The target is an HTH cro/C1-type domain-containing protein, possibly just one domain of it.

Target sequence: MRTRIKEFRARHDLTQVDLTRMVNVRRETIVFLEKGEYNPPLKLAAKISYQFHEPIEVVFLFDSDELH

Starting nanobody (VHH), numbered sequentially along the chain: QVQLVESGGGLVQAGGSLRLSCAASGNIYKIMRMGWYRQTPGSQRELVATIRYREKYYAGNTNYVDSVKGRFTISGDNAKNTVYLQMSSLKPEDTAVYYCNLLAEYSRSREYGSYWGQGTQVTVSS

This is the structural model for those sequences.
Amino acid sequence: MRTRIKEFRARHDLTQVDLTRMVNVRRETIVFLEKGEYNPPLKLAAKISYQFHEPIEVVFLFDSDELH
Amino acid sequence: QVQLVESGGGLVQAGGSLRLSCAASGNIYKIMRMGWYRQTPGSQRELVATIRYREKYYAGNTNYVDSVKGRFTISGDNAKNTVYLQMSSLKPEDTAVYYCNLLAEYSRSREYGSYWGQGTQVTVSS
Repeated sequence: MRTRIKEFRARHDLTQVDLTRMVNVRRETIVFLEKGEYNPPLKLAAKISYQFHEPIEVVFLFDSDELH
Repeated sequence: QVQLVESGGGLVQAGGSLRLSCAASGNIYKIMRMGWYRQTPGSQRELVATIRYREKYYAGNTNYVDSVKGRFTISGDNAKNTVYLQMSSLKPEDTAVYYCNLLAEYSRSREYGSYWGQGTQVTVSS
């Protein structure tokens, strides 16, 4: 899974720390999400996307290989 | 319990100026960032400018969208929990509803709340 979290954070002038406190997770969670090394629960993905005013599928991108 | 009240919007001719104000009130523990967004019908809210608090004699960290750099200035009054947007050299494409946004710690738990005003209309006629 790939994400556009870093792109949208920059667009909204938000740091990783800001985002972690807005969605109430540890900073490591956001770091791993931005690296594509963590698949978030649906609610967390929705909360992050909500802060950016974007649909989940715009922020969180699955390769076709991942959608067996 | 947190309220944001925008003021200063209105109708102005192209090339003109407006100053928007946003006052935050209520049970605010610690302000991290204030800012302005704008929105036209059928579009997403766009970030316009942000300011992060520092000590008064240091300039606050500010950020602007490229389309307003050099024309808009964001500033703050820490004592009044108020942020201003000085808008100069206004263009018709600046026509939008302008929303104030506040990021603040909700409590000593260090959780953030994101709060929005009701918006103020800015209309720039050609």

Every effect reported here rests on a predicted structure, so structures and outcomes alike are computed, not measured.

R33->N + R110->S is made on the starting nanobody, which serves as the reference until a variant improves on it. In CDR1, R33 hydrogen-bonds to the backbone of target H12 and D13, while R110 in CDR3 sits near the like charge of target R21. The variant is predicted to show much weaker binding than the reference. It has no reliable docked structure. Asparagine may be too short to reach the target backbone, a loss that could outweigh any relief of repulsion at 110.

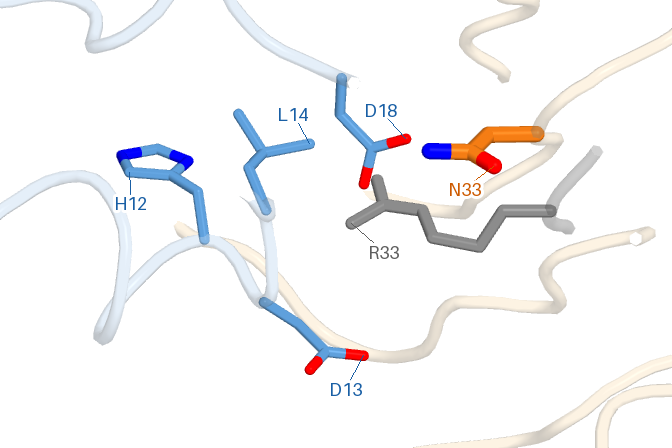
R33->N near target H12, D13, L14 and D18, with the old side chain gray, the new one orange and target residues blue. Dashes in these pictures mark polar contacts in a single prediction; the text counts only contacts that most of the models share.

T50->Y + E105->Y + S114->V spans two loops. T50 in CDR2 hydrogen-bonds to and rests against target D13. In CDR3, E105 forms a salt bridge with target R21, and S114 grazes target M22 and Q51. Introducing these swaps is expected to lower binding sharply. The complex cannot be modelled with confidence. A tyrosine may not fit where the small threonine meets D13, and the loss of the acid at 105 could add to the cost.

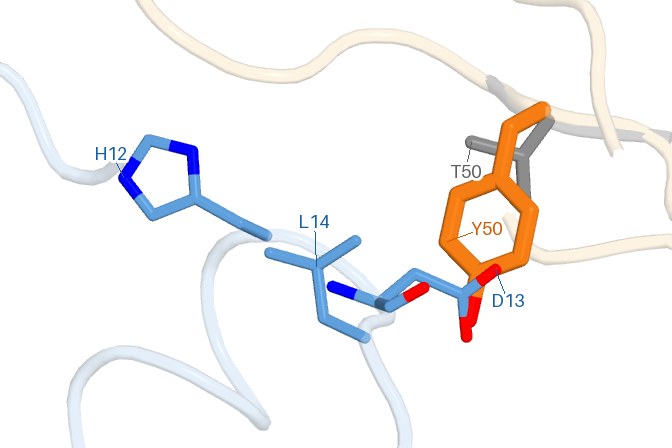
T50->Y, laid onto the reference pose, near target H12, D13 and L14.

R52->Y + R110->Q replaces two arginines. R52 in CDR2 donates a hydrogen bond to the backbone of target D13 and pairs with target D18, while R110 lies close to target R21. The computed call on binding is unfavorable. The variant's placement is uncertain, but tyrosine cannot supply the positive charge that suits this acidic part of the target.

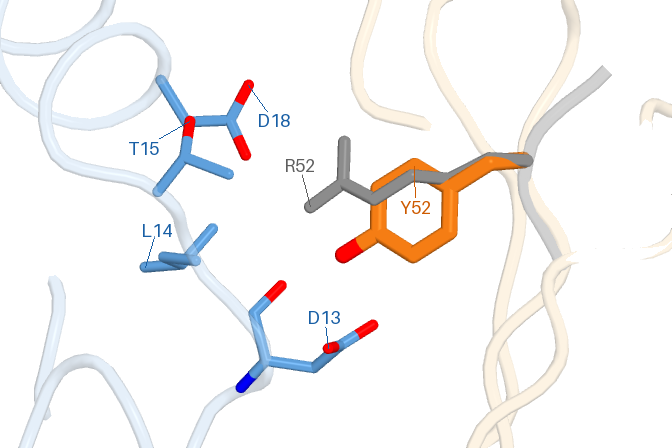
R52->Y, laid onto the reference pose, near target D13, L14, T15 and D18.

Y106->L + E111->N alters CDR3. Y106 makes no consistent contact with the target, whereas E111 hydrogen-bonds to and lies against target N24. As the predictions have it, this is a gain for binding, and the variant becomes the reference with both swaps kept. L106 still has no regular partner, and N111 stays against N24 without the hydrogen bond. These contacts do not explain the improvement.

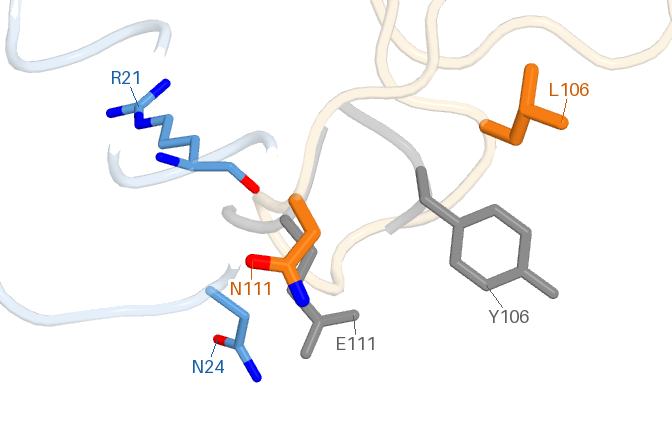
E111->N and Y106->L, shown with target R21 and N24.

R52->F + L103->R moves a positive charge from CDR2 to CDR3. In the reference, R52 bonds to the backbone of target D13 and forms salt bridges with D13 and D18. L103 packs against target D18 and M22. Predicted affinity following these swaps turns out far lower. No dependable binding mode emerges. Phenylalanine offers the aspartates neither charge nor hydrogen bonds, and arginine probably suits the nonpolar M22 less well than leucine does.

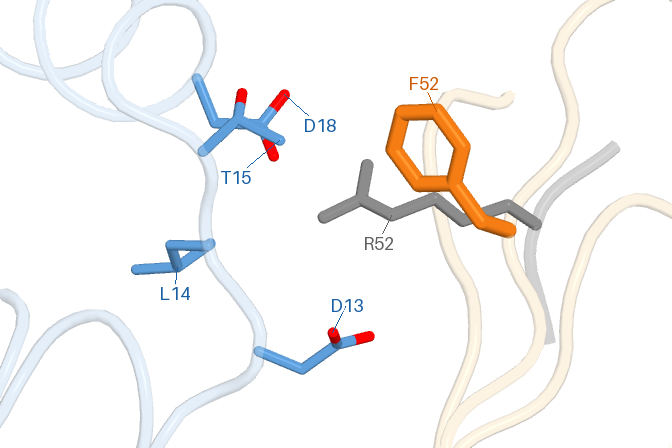
R52->F, laid onto the reference pose, near target D13, L14, T15 and D18.

M32->S + R33->Q changes neighbors in CDR1. M32 has no lasting target contact, and R33 holds the backbone of target H12 and D13. The variant is expected to bind much more weakly than the reference. S32 finds no partner, and Q33 bonds to the D13 backbone and lies against that residue but lets go of H12.

The surrounding contacts shift too. Binder Y37 moves its hydrogen bond from the H12 side chain to its backbone, L47 leaves H12, and Y112 loses its backbone bond to target R21. New contacts from binder Q44 to target R11 and from binder L103 to target L14 apparently do not compensate. Arginine at 33 may help set how the whole nanobody sits.

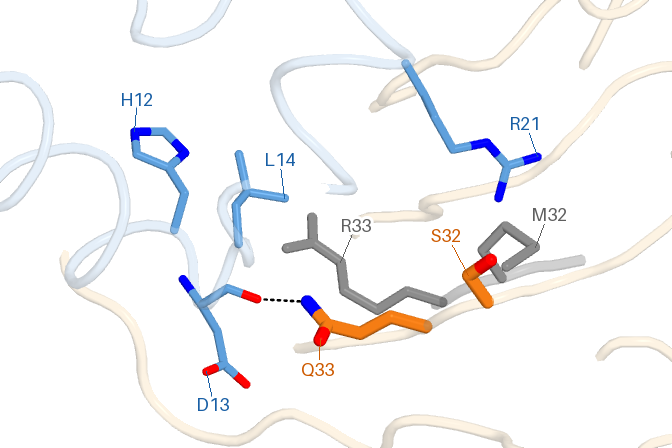
R33->Q and M32->S, shown with target H12, D13, L14 and R21.

M32->G + E105->R replaces the methionine that has no regular partner and the glutamate that pairs with target R21. Introducing these swaps is predicted to lower binding greatly. The model gives no trustworthy complex. Reversing the charge at 105 probably turns attraction to R21 into repulsion, and glycine might also loosen CDR1.

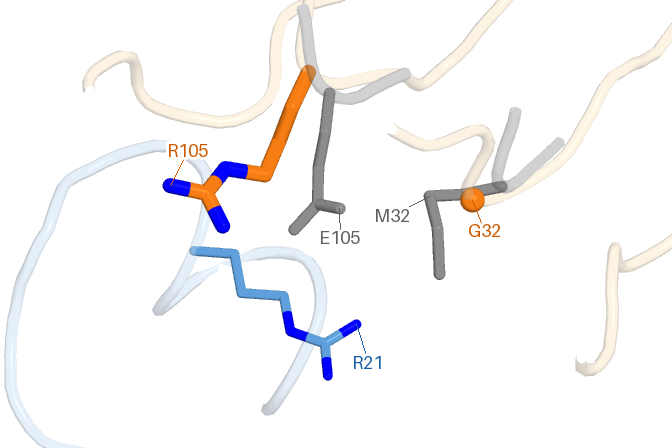
E105->R and M32->G, shown with target R21.

Y112->R + S114->W changes CDR3. Y112 lies across target D18, R21 and M22, and hydrogen-bonds to R21 both backbone to backbone and through a side chain. S114 only brushes target M22 and Q51. The predicted effect on binding is favorable, and both swaps pass into the new reference.

R112 keeps the packing and the backbone bond, and adds a salt bridge to D18. W114 packs against target H12, L14 and M22 and hydrogen-bonds to the Q51 backbone. Arginine seems to combine a long packing surface with a charge that suits D18, while the indole covers a largely nonpolar patch that serine leaves open. Either or both may account for the gain, which comes even though binder E105 loses its salt bridge to R21.

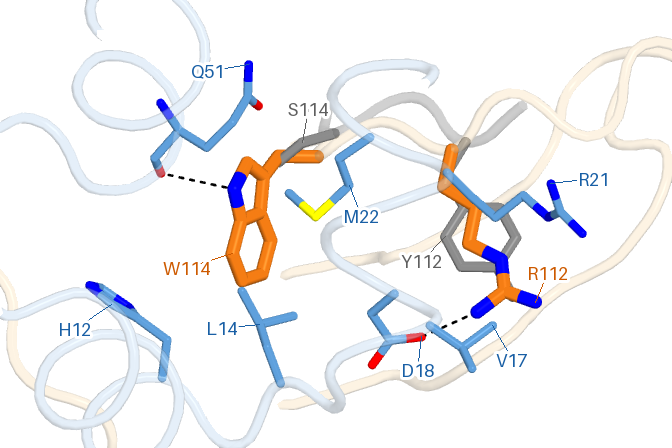
Y112->R and S114->W among target H12, L14, V17, D18, R21, M22 and Q51.

L103->F + R112->D alters CDR3 residues that both touch target D18 and M22. R112 also pairs with the charge of D18, lies along target R21 and bonds to its backbone. Going by the model, this is a large loss for binding. F103 touches only D18. D112 forms a salt bridge with R21 but gives up the backbone bond and the contacts with D18 and M22. With neither residue covering M22, the new charge pair appears to be a poor trade.

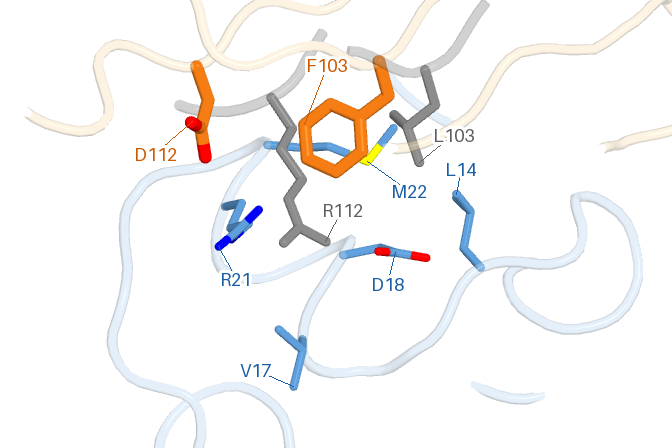
R112->D and L103->F near target L14, V17, D18, R21 and M22.

R33->K + R52->S + R112->L replaces an arginine in each CDR. R33 bonds to the backbone of target H12 and D13, and R52 to that of D13. R52 and R112 both pair with target D18, and R112 also lies along target R21 and M22. Computed affinity following these swaps turns out lower.

K33 keeps only the H12 bond, S52 has no stable contact, and L112 retains the packing and the backbone bond to R21 without the salt bridge. Binder N63 also leaves D13. Meanwhile binder R54 picks up D18, E105 regains R21, and W114 settles against target Q51. These substitutes may soften the cost of a looser hold on D13 and D18.

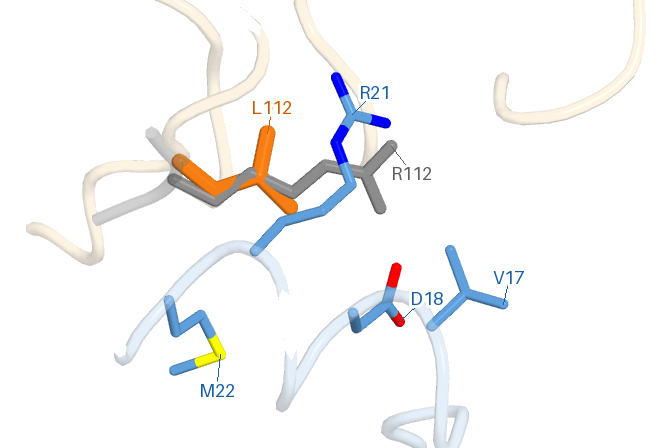
R112->L against target V17, D18, R21 and M22.

R52->E + R110->K + N111->D affects CDR2 and CDR3. R52 engages the target D13 backbone and D18, R110 sits near target R21, and N111 only skims target R21 and N24. The variant is predicted to bind far more weakly than the reference. It cannot be placed reliably on the target. The likeliest cause is the glutamate, which would face the negative charges of D13 and D18.

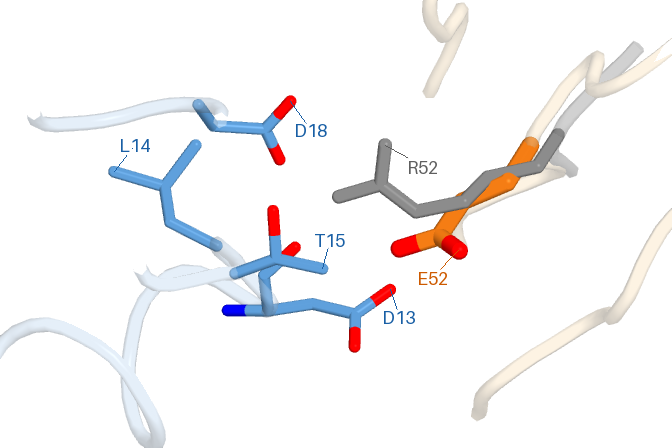
R52->E, laid onto the reference pose, near target D13, L14, T15 and D18.

M32->S + K56->G + L103->V shortens a side chain in each CDR. Neither M32 nor K56 touches the target consistently, while L103 rests on target D18 and M22. Introducing these swaps is expected to raise binding, and all three carry into the new reference.

S32 now hydrogen-bonds to D18, V103 keeps the M22 contact, and G56 has no regular partner. Binder N111 gains a bond to the M22 backbone and T50 packs against target D13. Binder R110 moves away from target R21 as R112 comes closer, Y37 no longer packs against target H12, and Q44 loses a bond to target E54. Smaller side chains may allow a better seating, though no single swap can be credited. The same serine found no partner alongside R33->Q, so its bond seems to depend on its surroundings.

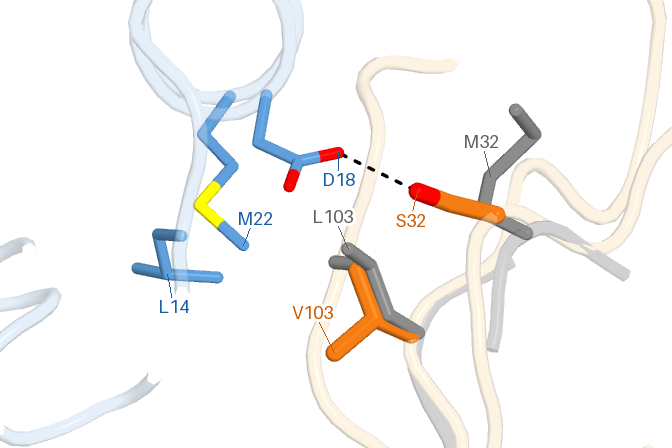
L103->V and M32->S near target L14, D18 and M22.

S32->A + R112->H changes residues that share target D18, S32 through a hydrogen bond and R112 through a salt bridge. R112 also lies along target R21 and M22. The computed call on binding is strongly unfavorable. A32 hardly reaches D18, and H112 keeps the packing and the backbone bond to R21 but forms no salt bridge. Binder N111 and W114 also lose their bonds to the backbone of target M22 and Q51, respectively. Packing alone seems unable to replace the polar hold on D18.

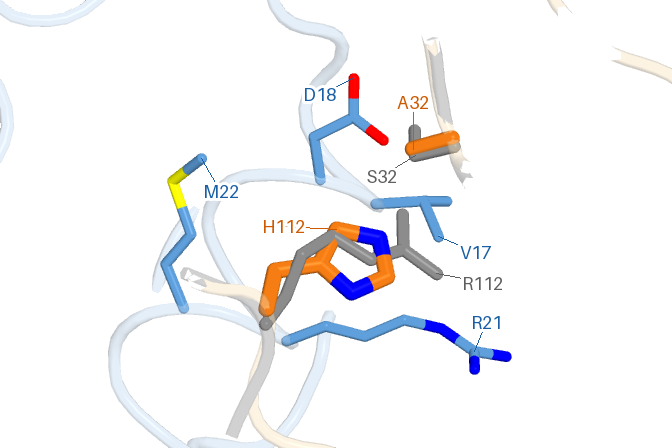
R112->H and S32->A near target V17, D18, R21 and M22.

R52->K + R112->T replaces the arginines that form salt bridges with target D18. R52 also bonds to the target D13 backbone, and R112 covers target R21 and M22. In the predictions, this is a heavy loss for binding. The docking is too uncertain to give contacts. Lysine keeps the charge but may not bridge D13 and D18 as arginine's broad tip does, and threonine is probably too short to span what R112 covers.

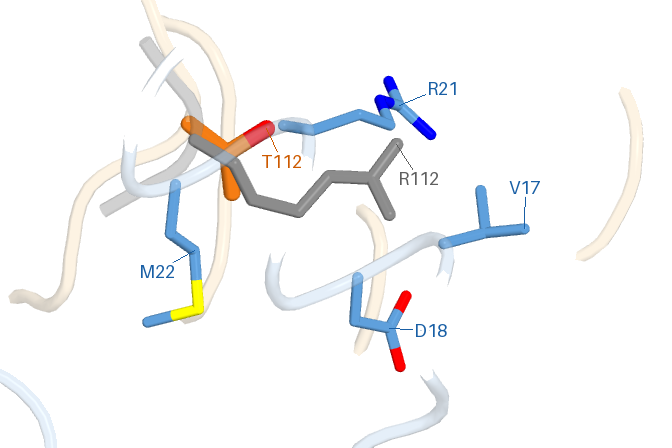
R112->T near target V17, D18, R21 and M22.

T50->R + W114->L lengthens one side chain and shrinks another. T50 touches and hydrogen-bonds to target D13. W114 lies against target H12, L14, M22 and Q51, and hydrogen-bonds to Q51. Modelled affinity following these swaps turns out much lower. No convincing complex forms. Arginine has the charge for D13 but, like tyrosine earlier, may be too large at 50. Leucine offers less surface than tryptophan and no side-chain hydrogen bond.

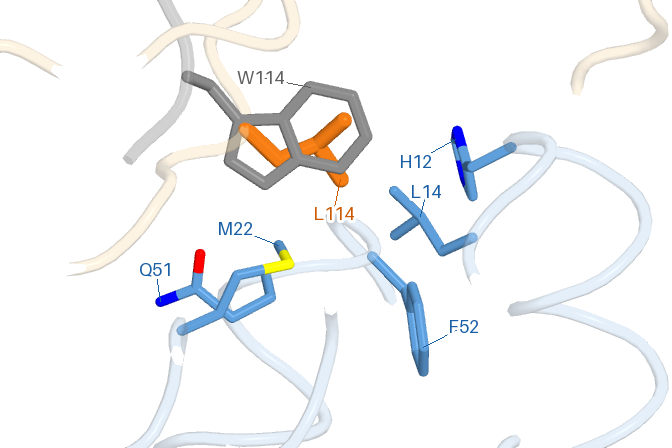
W114->L near target H12, L14, M22, Q51 and F52.

S32->D + R52->P + N111->E touches all three CDRs. S32 and R52 engage target D18, R52 also holds the target D13 backbone, and N111 rests on target M22 and bonds to its backbone. The variant is expected to show far weaker binding than the reference. Its position on the target is unresolved. Aspartate likely repels D18, and proline removes the arginine's contacts and may distort CDR2. Glutamate at 111 was compatible with docking in the starting nanobody, so it is the less obvious suspect.

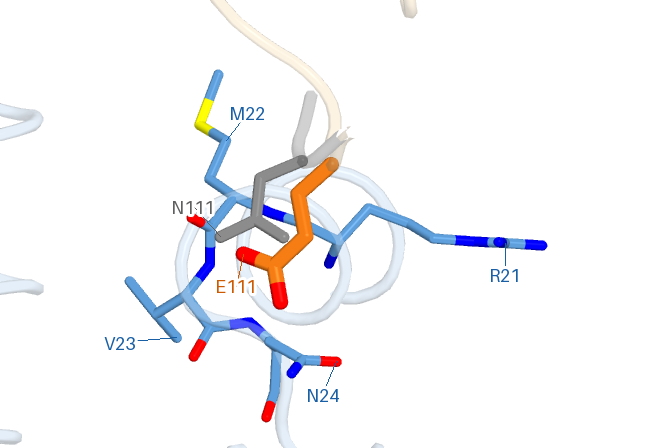
N111->E, laid onto the reference pose, near target R21, M22, V23 and N24.

S32->A + R33->S trims CDR1, where S32 hydrogen-bonds to target D18 and R33 to the backbone of target H12. Introducing these swaps is predicted to lower binding steeply. The model settles on no clear arrangement. Alanine lacks the hydroxyl and serine lacks arginine's reach, so CDR1 probably loses its grip on the target.

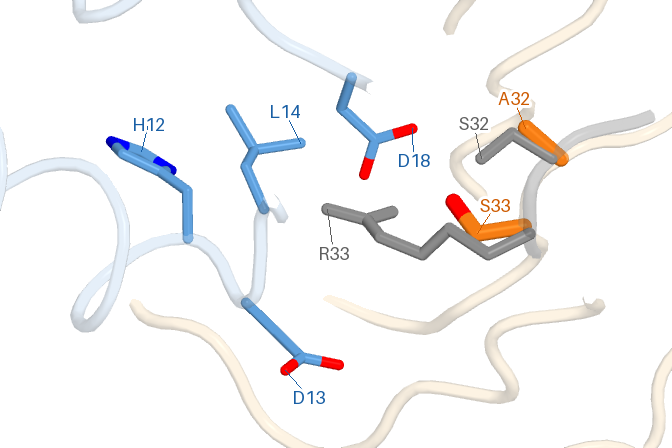
R33->S and S32->A, laid onto the reference pose, near target H12, D13, L14 and D18.

The best design overall carries M32->S + K56->G + L103->V + Y106->L + E111->N + Y112->R + S114->W. It is predicted to bind far better than the starting nanobody, and its interface is modelled with confidence.

Final sequence: QVQLVESGGGLVQAGGSLRLSCAASGNIYKISRMGWYRQTPGSQRELVATIRYREGYYAGNTNYVDSVKGRFTISGDNAKNTVYLQMSSLKPEDTAVYYCNLVAELSRSRNRGWYWGQGTQVTVSS

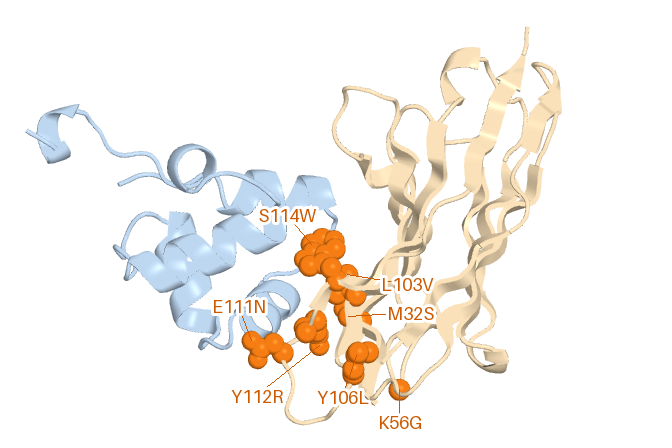
The whole final complex, with the target pale blue, the binder pale orange and the side chains that differ from the start as orange spheres.

The predictions favor a binder that meets target H12, D13 and D18 with hydrogen-bond donors and positive charge. R33 reaches the H12 backbone, R52 links the D13 backbone to D18, and R112 pairs with D18 while lying along target R21 and M22. Small hydroxyl side chains complete this region, S32 at D18 and T50 at D13. Framework Y37 and L47 meet H12, and N63 meets D13.

On the neighboring nonpolar surface, the predictions favor a large aromatic at binder 114 to cover target H12, L14, M22 and Q51, a compact aliphatic at 103 against M22, and asparagine at 111 to bond to the M22 backbone. They weigh against acids at 32, 52 or 112, bulky residues at 50 or 103, and giving up the arginine at 33, 52 or 112, even for lysine at 33 or 52. Because the swaps come in combinations, each of these preferences is an inference from the pattern across variants.